Biochemist: The site on this DUF4387 domain-containing protein from Pseudomonadota mixes greasy side chains with charged ones. How does a binder cover the former without stripping water from the latter and leaving them unpaired?

The target sequence is: MSHSLGYEIRSKNAGPYWLTFDIFCANTEVFRQLSQEPRLAEPAMAEMLHGDPQQVRVFRLEALNVIKVSLPRPVVQGSLQDRDMHGAQWANVLAEALARR

The starting minibinder is: QLAHLPKEEQKRILEARLKVLLKDEGLSPEEKAAKMVAIMSYLGFSTQVILDAFDFFIFQGYKPTADEMMAHVREKRRAEQ

Backbone model:
Amino acid sequence: MSHSLGYEIRSKNAGPYWLTFDIFCANTEVFRQLSQEPRLAEPAMAEMLHGDPQQVRVFRLEALNVIKVSLPRPVVQGSLQDRDMHGAQWANVLAEALARR
Amino acid sequence: QLAHLPKEEQKRILEARLKVLLKDEGLSPEEKAAKMVAIMSYLGFSTQVILDAFDFFIFQGYKPTADEMMAHVREKRRAEQ
């Protein structure tokens, strides 16, 4: 990238019912900044992703400069479109949400 | 202070610590994850191998023995080669 945001976000399905994001920070300073970001705290992630706040987990893995977010996969009631969505596409949802501020 | 010990002794000590960590029901998932990642990083596993092990052991609730964990991690490391 000609302008680095200092992090890259990847997501995947973990089995049929779980969604996981890995936020790879370029260095320790970016990791520490994102570790304190209110929008990456469990309640904010649950609200953003329409998940249950008691089931969202945010892990701040300092040894790797990675922030991991895991939650039950959101399922829109009555919709089949979420079943066809590749897990990697969820990273764009999170990246766009973080960029809006 | 493991840095003064031979590499093989460091490995044995850290693998023993990992076994104790995996059995410790008094630690929160966050504390357990942080310690597991730190140990695996020191042992020289790649970030991707460590993240795969994380998903397997911490996130999905599987509770292997430390020997089963190390076998799974080594299998993933070979798959990256």
């Amino acid at each position: 990238m000609s302008h680095s945001l200092g992090y890259e976000i990847r997501s995947k399905n973990a089995g049929p019912y779980w969604l996981t994001f890995d936020i790879f920070c370029a260095n320790t300073e970016v990791f520490r900044q994102l570790s304190q970001e209110p929008r990456l705290a469990e309640p904010a992630m649950a609200e953003m992703l329409h998940g249950d706040p008691q089931q969202v987990r945010v892990f701040r893995l300092e040894a790797l400069n990675v922030i991991k977010v895991s939650l039950p996969r959101p399922v829109v009631q009555g919709s089949l479109q979420d079943r066809d969505m590749h897990g990697a596409q969820w990273a764009n949802v999170l990246a766009e949400a973080l960029a809006r501020r | 202070q493991l840095a003064h010990l031979p590499k093989e002794e460091q490995k044995r000590i850290l693998e023993a610590r990992l076994k104790v960590l995996l059995k410790d029901e008094g630690l929160s998932p966050e504390e357990k994850a942080a310690k597991m990642v730190a140990i695996m990083s020191y042992l020289g596993f790649s970030t991707q191998v460590i993240l795969d092990a994380f998903d397997f052991f911490i996130f999905q609730g599987y509770k292997p023995t430390a020997d089963e964990m190390m076998a799974h991690v080594r299998e993933k490391r070979r798959a990256e080669q």

Structural biologist: We can weigh that one mutation at a time, comparing each with the parent, the best design so far. Every structure and outcome here comes from a prediction, not from an assay.

Biochemist: The first step is A33K, in the binder's second helix, where alanine rests against target F59. What does lysine do?

Structural biologist: Computed binding stays about level, so the parent is kept. The lysine lies near target R57, a like charge, and binder E30 loses contact with target F59. Neither shift appears to cost much.

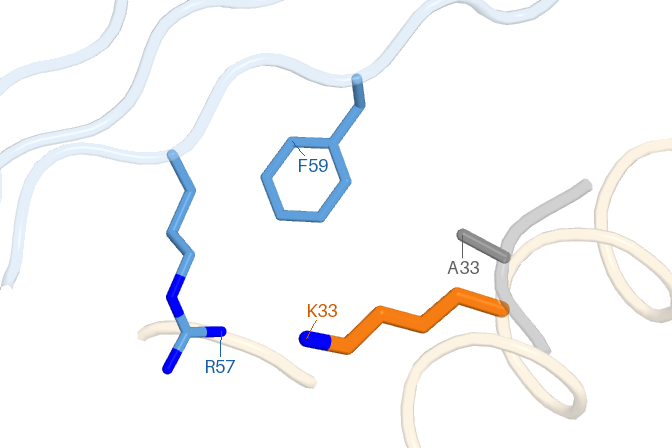
Binder mutation A33K, with the old side chain in gray, the new one in orange, and target R57 and F59 in blue. In every panel, a dashed line is a polar contact in that particular model; some don't hold up in repeat predictions, and the text doesn't count them.

Biochemist: In the third helix, binder T47 touches target L64. What about T47I?

Structural biologist: There is no real change in computed binding, and threonine stays. Isoleucine reaches target F24 and V66 as well as L64. The match looks chemically sensible, and the contacts don't explain why it earns nothing.

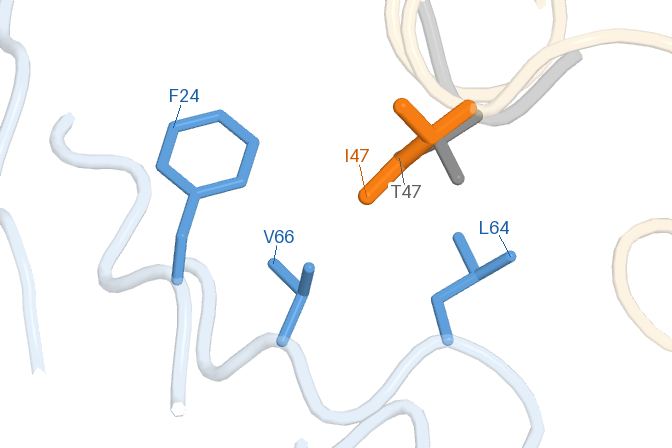
Binder mutation T47I beside target F24, L64 and V66.

Biochemist: Binder F54, on the same helix, lies against target F59, L61 and K68. How does F54I fare?

Structural biologist: Computed binding goes up, and this becomes the parent. Isoleucine keeps target F59 and K68 but lets go of L61. Meanwhile binder D55 meets target T20, and binder F59 meets target R57. Perhaps a smaller hydrophobic side chain lets the helix settle more comfortably on the target's strands.

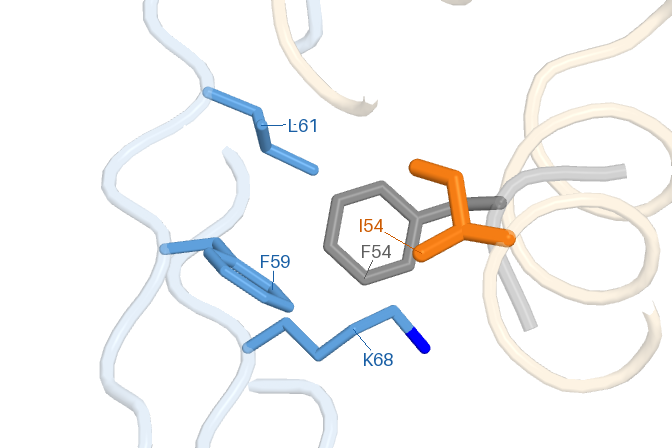
Binder mutation F54I with target F59, L61 and K68.

Biochemist: Back on the second helix, binder V37 contacts target L61 and L64. What follows from V37A?

Structural biologist: It raises computed binding, so the parent now carries F54I/V37A. Alanine touches only target L64. Binder F59 gains target A14, binder L51 leaves target K68, and binder D55 moves away from target T20 and the like charge of D22. Less bulk here may allow a small adjustment across the interface.

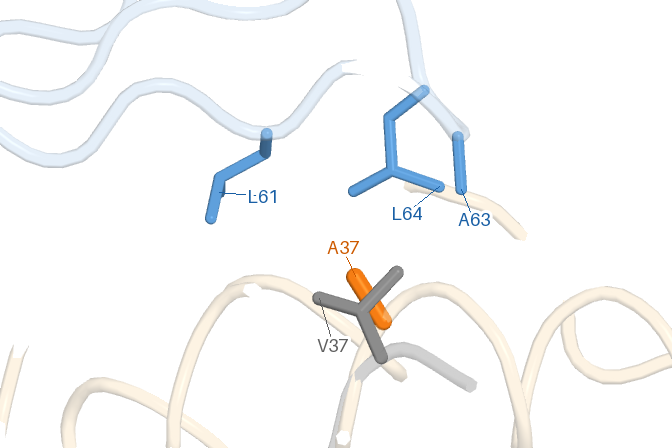
Binder mutation V37A near target L61, A63 and L64.

Biochemist: Binder L51, in the third helix, sits against target D22, F24 and L64. What happens with L51D?

Structural biologist: Computed binding goes down, and leucine is retained. Aspartate forms salt bridges with target K12 and K68, but it also sits close to the negative D22 and gives up leucine's nonpolar contacts. Target F59 gains binder P29 and loses binder I58. The new ion pairs probably cannot repay the repulsion and lost packing.

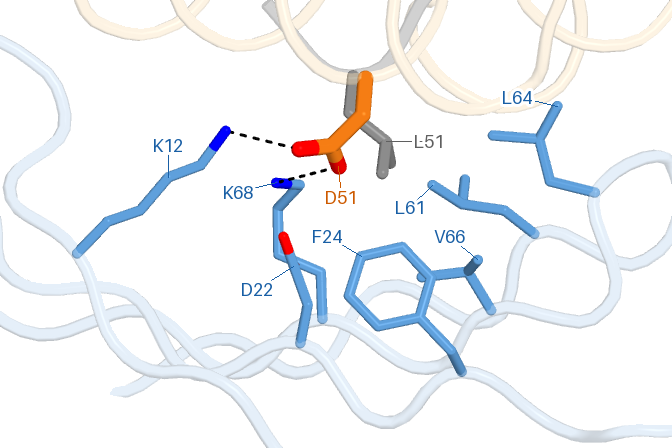
Binder mutation L51D among target K12, D22, F24, L64 and K68.

Biochemist: The next step is A37M, replacing the alanine that touches target L64. Where does that lead?

Structural biologist: To a steep drop in computed binding, so alanine stays. Methionine contacts target L61, A63 and L64, and binder L51 picks up target K68. Since alanine also beats valine, I infer that space is tight here and the extra contacts come with crowding.

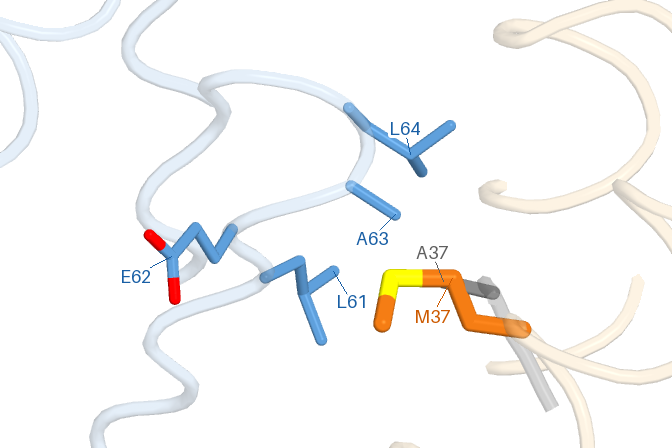
Binder mutation A37M alongside target L61, E62, A63 and L64.

Biochemist: Binder S41, further along the second helix, only grazes target A63 and L64. And S41H?

Structural biologist: Computed binding is essentially unchanged, as is the parent. Histidine makes fuller contact with target L64, but this position seems to lie at the rim, where either side chain contributes little.

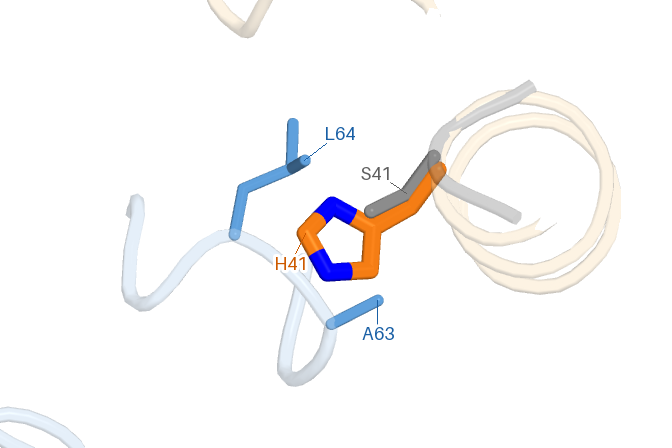
Binder mutation S41H next to target A63 and L64.

Biochemist: Return to binder L51 and its neighbors, target D22, F24 and L64. What does L51F give?

Structural biologist: About the same computed binding, so leucine remains. The ring keeps those neighbors. Binder E30 and Y62 gain contact with target R57, and binder I58 with target K68. In exchange, binder D52 loses its salt bridge to target K12, binder T47 leaves target L64, and binder F59 leaves target W18. The gains and losses may simply cancel.

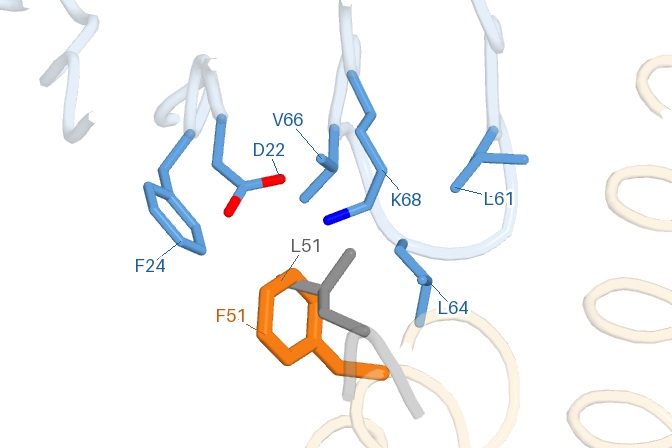
Binder mutation L51F with target D22, F24, L64 and K68.

Biochemist: And L51Y, replacing that same leucine against target D22, F24 and L64?

Structural biologist: Computed binding again holds level, and the parent stands. Tyrosine hydrogen-bonds to target D22 and lies against F24. The surrounding shifts resemble those with phenylalanine, except that binder A37, rather than T47, loses target L64. A hydrogen bond often gains little because it replaces one to water, which may be the case here.

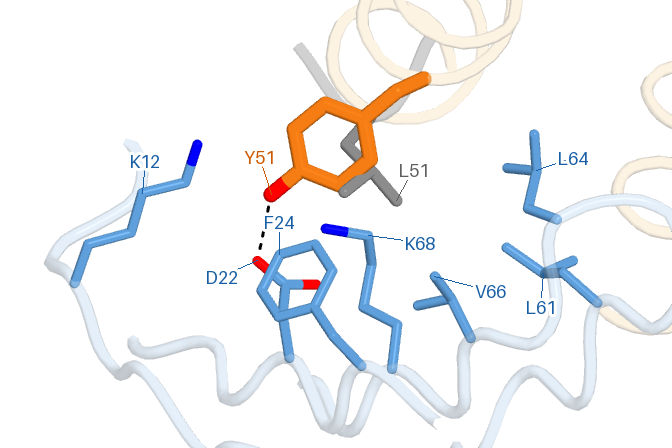
Binder mutation L51Y among target K12, D22, F24, L64 and K68.

Biochemist: What about A37H, at the binder alanine beside target L64?

Structural biologist: Computed binding goes down sharply, and the mutation is dropped. The prediction cannot place this binder reliably, so there are no new contacts to describe. Crowding is a plausible guess, as valine and methionine also do worse than alanine.

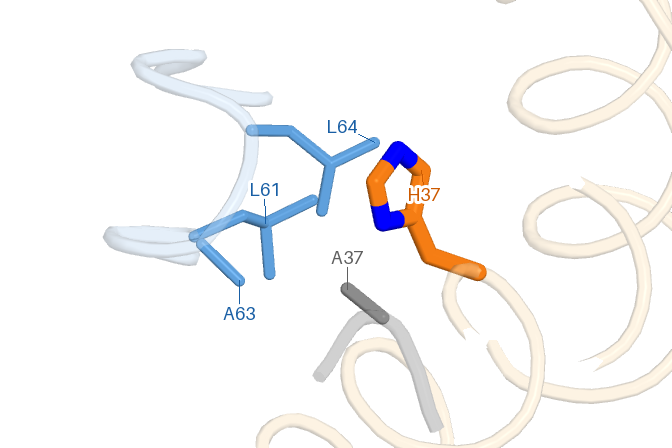
Binder mutation A37H with target L61, A63 and L64.

Biochemist: L51R puts a positive charge where leucine meets target D22, F24 and L64. How does it compare?

Structural biologist: It falls far below the parent in computed binding, so leucine is kept. Arginine forms a salt bridge with target D22 and still touches F24, but it approaches the target's positive R10 and K68. Binder F59 also loses target A14. With both signs of charge nearby, either sign at position 51 apparently meets repulsion, whereas uncharged leucine, phenylalanine and tyrosine are tolerated.

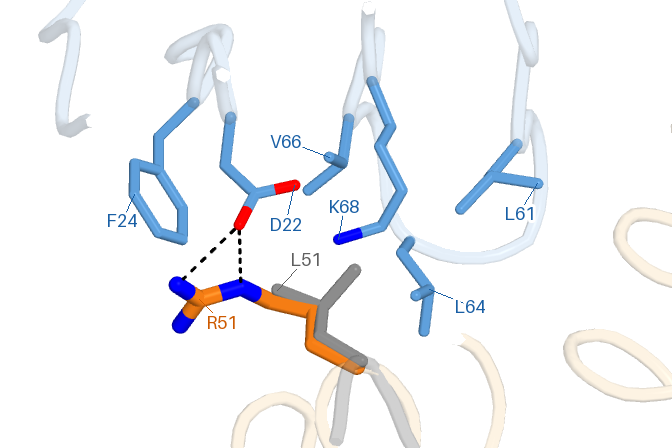
Binder mutation L51R beside target D22, F24, L64 and K68.

Biochemist: Binder D55, in the third helix, forms salt bridges with target K12 and K68 and touches A14. What is the effect of D55W?

Structural biologist: A large loss of computed binding, leaving the parent as it is. Tryptophan rests on target A14 and T20 but cannot form salt bridges. Binder I58 loses target F59, and binder F59 trades target A14 for R57. Depriving the lysines of their partner is the likely cost, perhaps compounded by bulk.

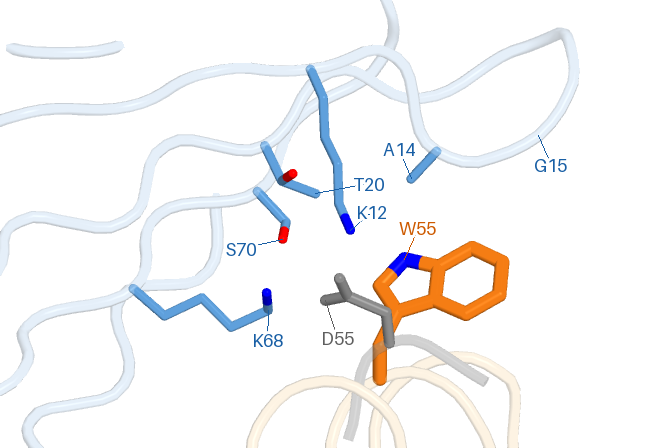
Binder mutation D55W with target K12, A14, T20 and K68.

Biochemist: The binder's own F59, also in the third helix, contacts target A14, W18, T20, F59, K68 and S70, with a backbone hydrogen bond to W18. What does F59E do?

Structural biologist: Computed binding goes up, making F54I/V37A/F59E the parent. Glutamate touches just target A14 and G15, with no salt bridge. However, binder I58 now settles against target W18 and S70, and binder Y62 hydrogen-bonds to target R57. The benefit may come from neighbors fitting better once the ring vacates that surface.

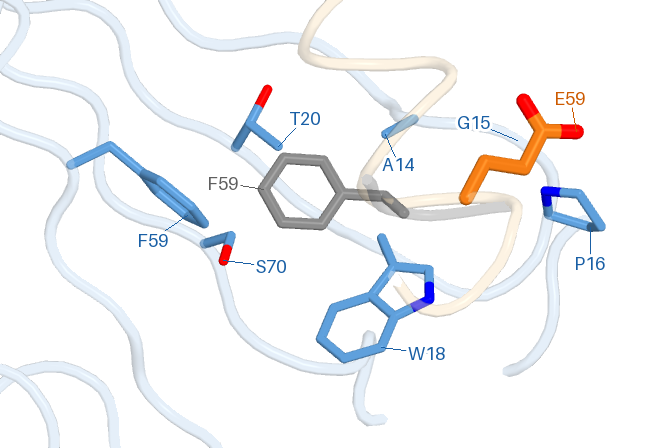
Binder mutation F59E among target A14, G15, W18, T20, F59 and S70.

Biochemist: Binder Y62 sits in a loop, leaning on target R57 as well as hydrogen-bonding to it. How about Y62E?

Structural biologist: Computed binding hardly moves, and tyrosine stays. Glutamate makes a salt bridge with target R57, while binder P29 loses touch with that arginine. One way of engaging it seems about as good as the other.

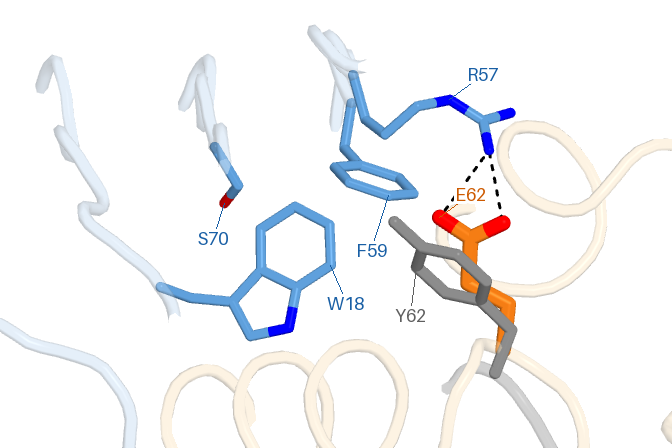
Binder mutation Y62E near target W18, R57, F59 and S70.

Biochemist: Binder E59 now lies by target A14 and G15. What comes of E59Y?

Structural biologist: It leaves computed binding about where it is, so glutamate is carried forward. Tyrosine lies along the target loop at G15 and P16, away from the strand surface that phenylalanine covers. That suggests negative charge is not essential here, and that where the side chain sits matters more.

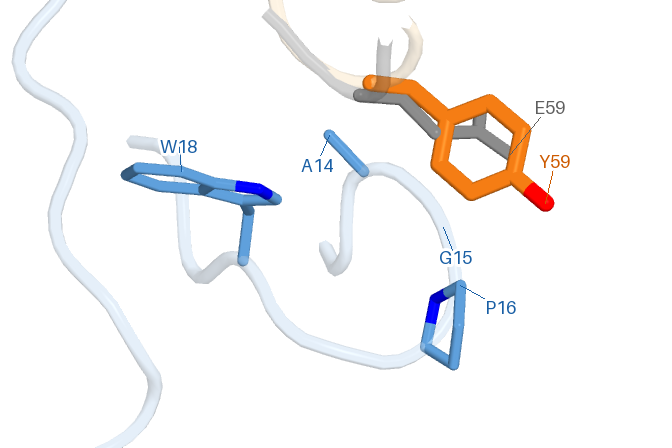
Binder mutation E59Y alongside target A14, G15, P16 and W18.

Biochemist: And D55Y, at the aspartate that pairs with target K12 and K68 and touches A14?

Structural biologist: Computed binding goes down, and aspartate remains. Tyrosine contacts target K12 and A14 and hydrogen-bonds to the backbone of target N13 and G15. Binder L51 loses target D22, and binder E59 loses target G15. As with tryptophan, neutral contacts seem a poor substitute for the salt bridges.

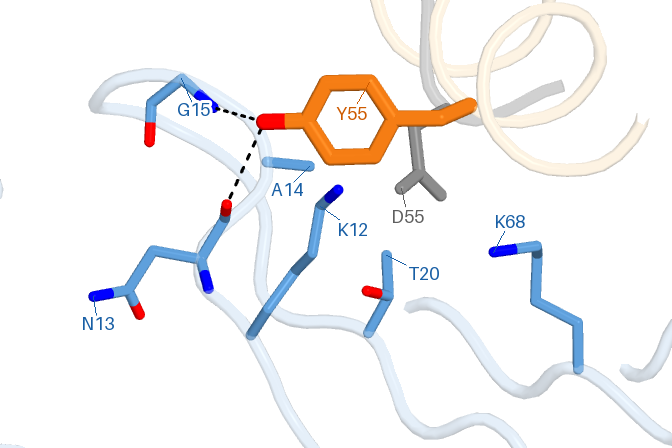
Binder mutation D55Y with target K12, N13, A14, G15 and K68.

Biochemist: Which design comes out best overall?

Structural biologist: The one carrying V37A/F54I/F59E. Its computed binding is far above that of the start, and its interface is predicted with confidence.

Its sequence is: QLAHLPKEEQKRILEARLKVLLKDEGLSPEEKAAKMAAIMSYLGFSTQVILDAIDFFIEQGYKPTADEMMAHVREKRRAEQ

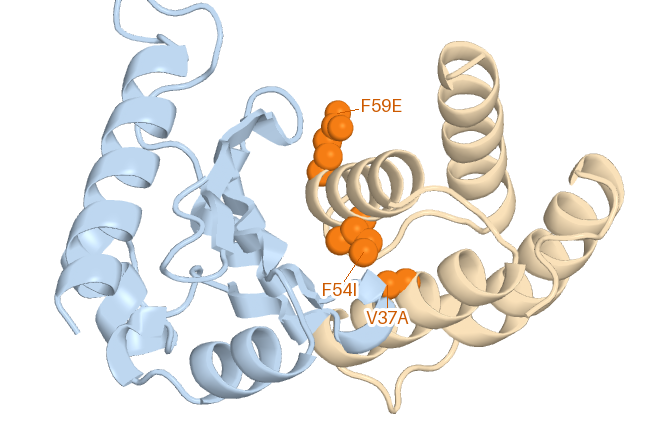
The whole final complex, with the target in pale blue, the binder in pale orange, and side chains that differ from the start as orange spheres.

Biochemist: So what does this target want from a binder?

Structural biologist: The predictions favor a compact nonpolar face with acidic partners for the target's lysines. Binder A33, A37, I50, L51, I54 and I58 cover target W18, F24, F59, L61 and L64. Beside them, binder D55 pairs with target K12 and K68, supported by binder D52 at K12.

On the binder, the preferences are for a very small side chain at 37, isoleucine over phenylalanine at 54, an uncharged and largely hydrophobic residue at 51, and aspartate at 55. At 59, glutamate or tyrosine lying toward the target loop serves, and either one at 62 can engage target R57. Extra bulk at 33, 41 or 47 brings no predicted benefit. The things to avoid are bulk at 37, a charge of either sign at 51, and an aromatic ring in place of the carboxylate at 55.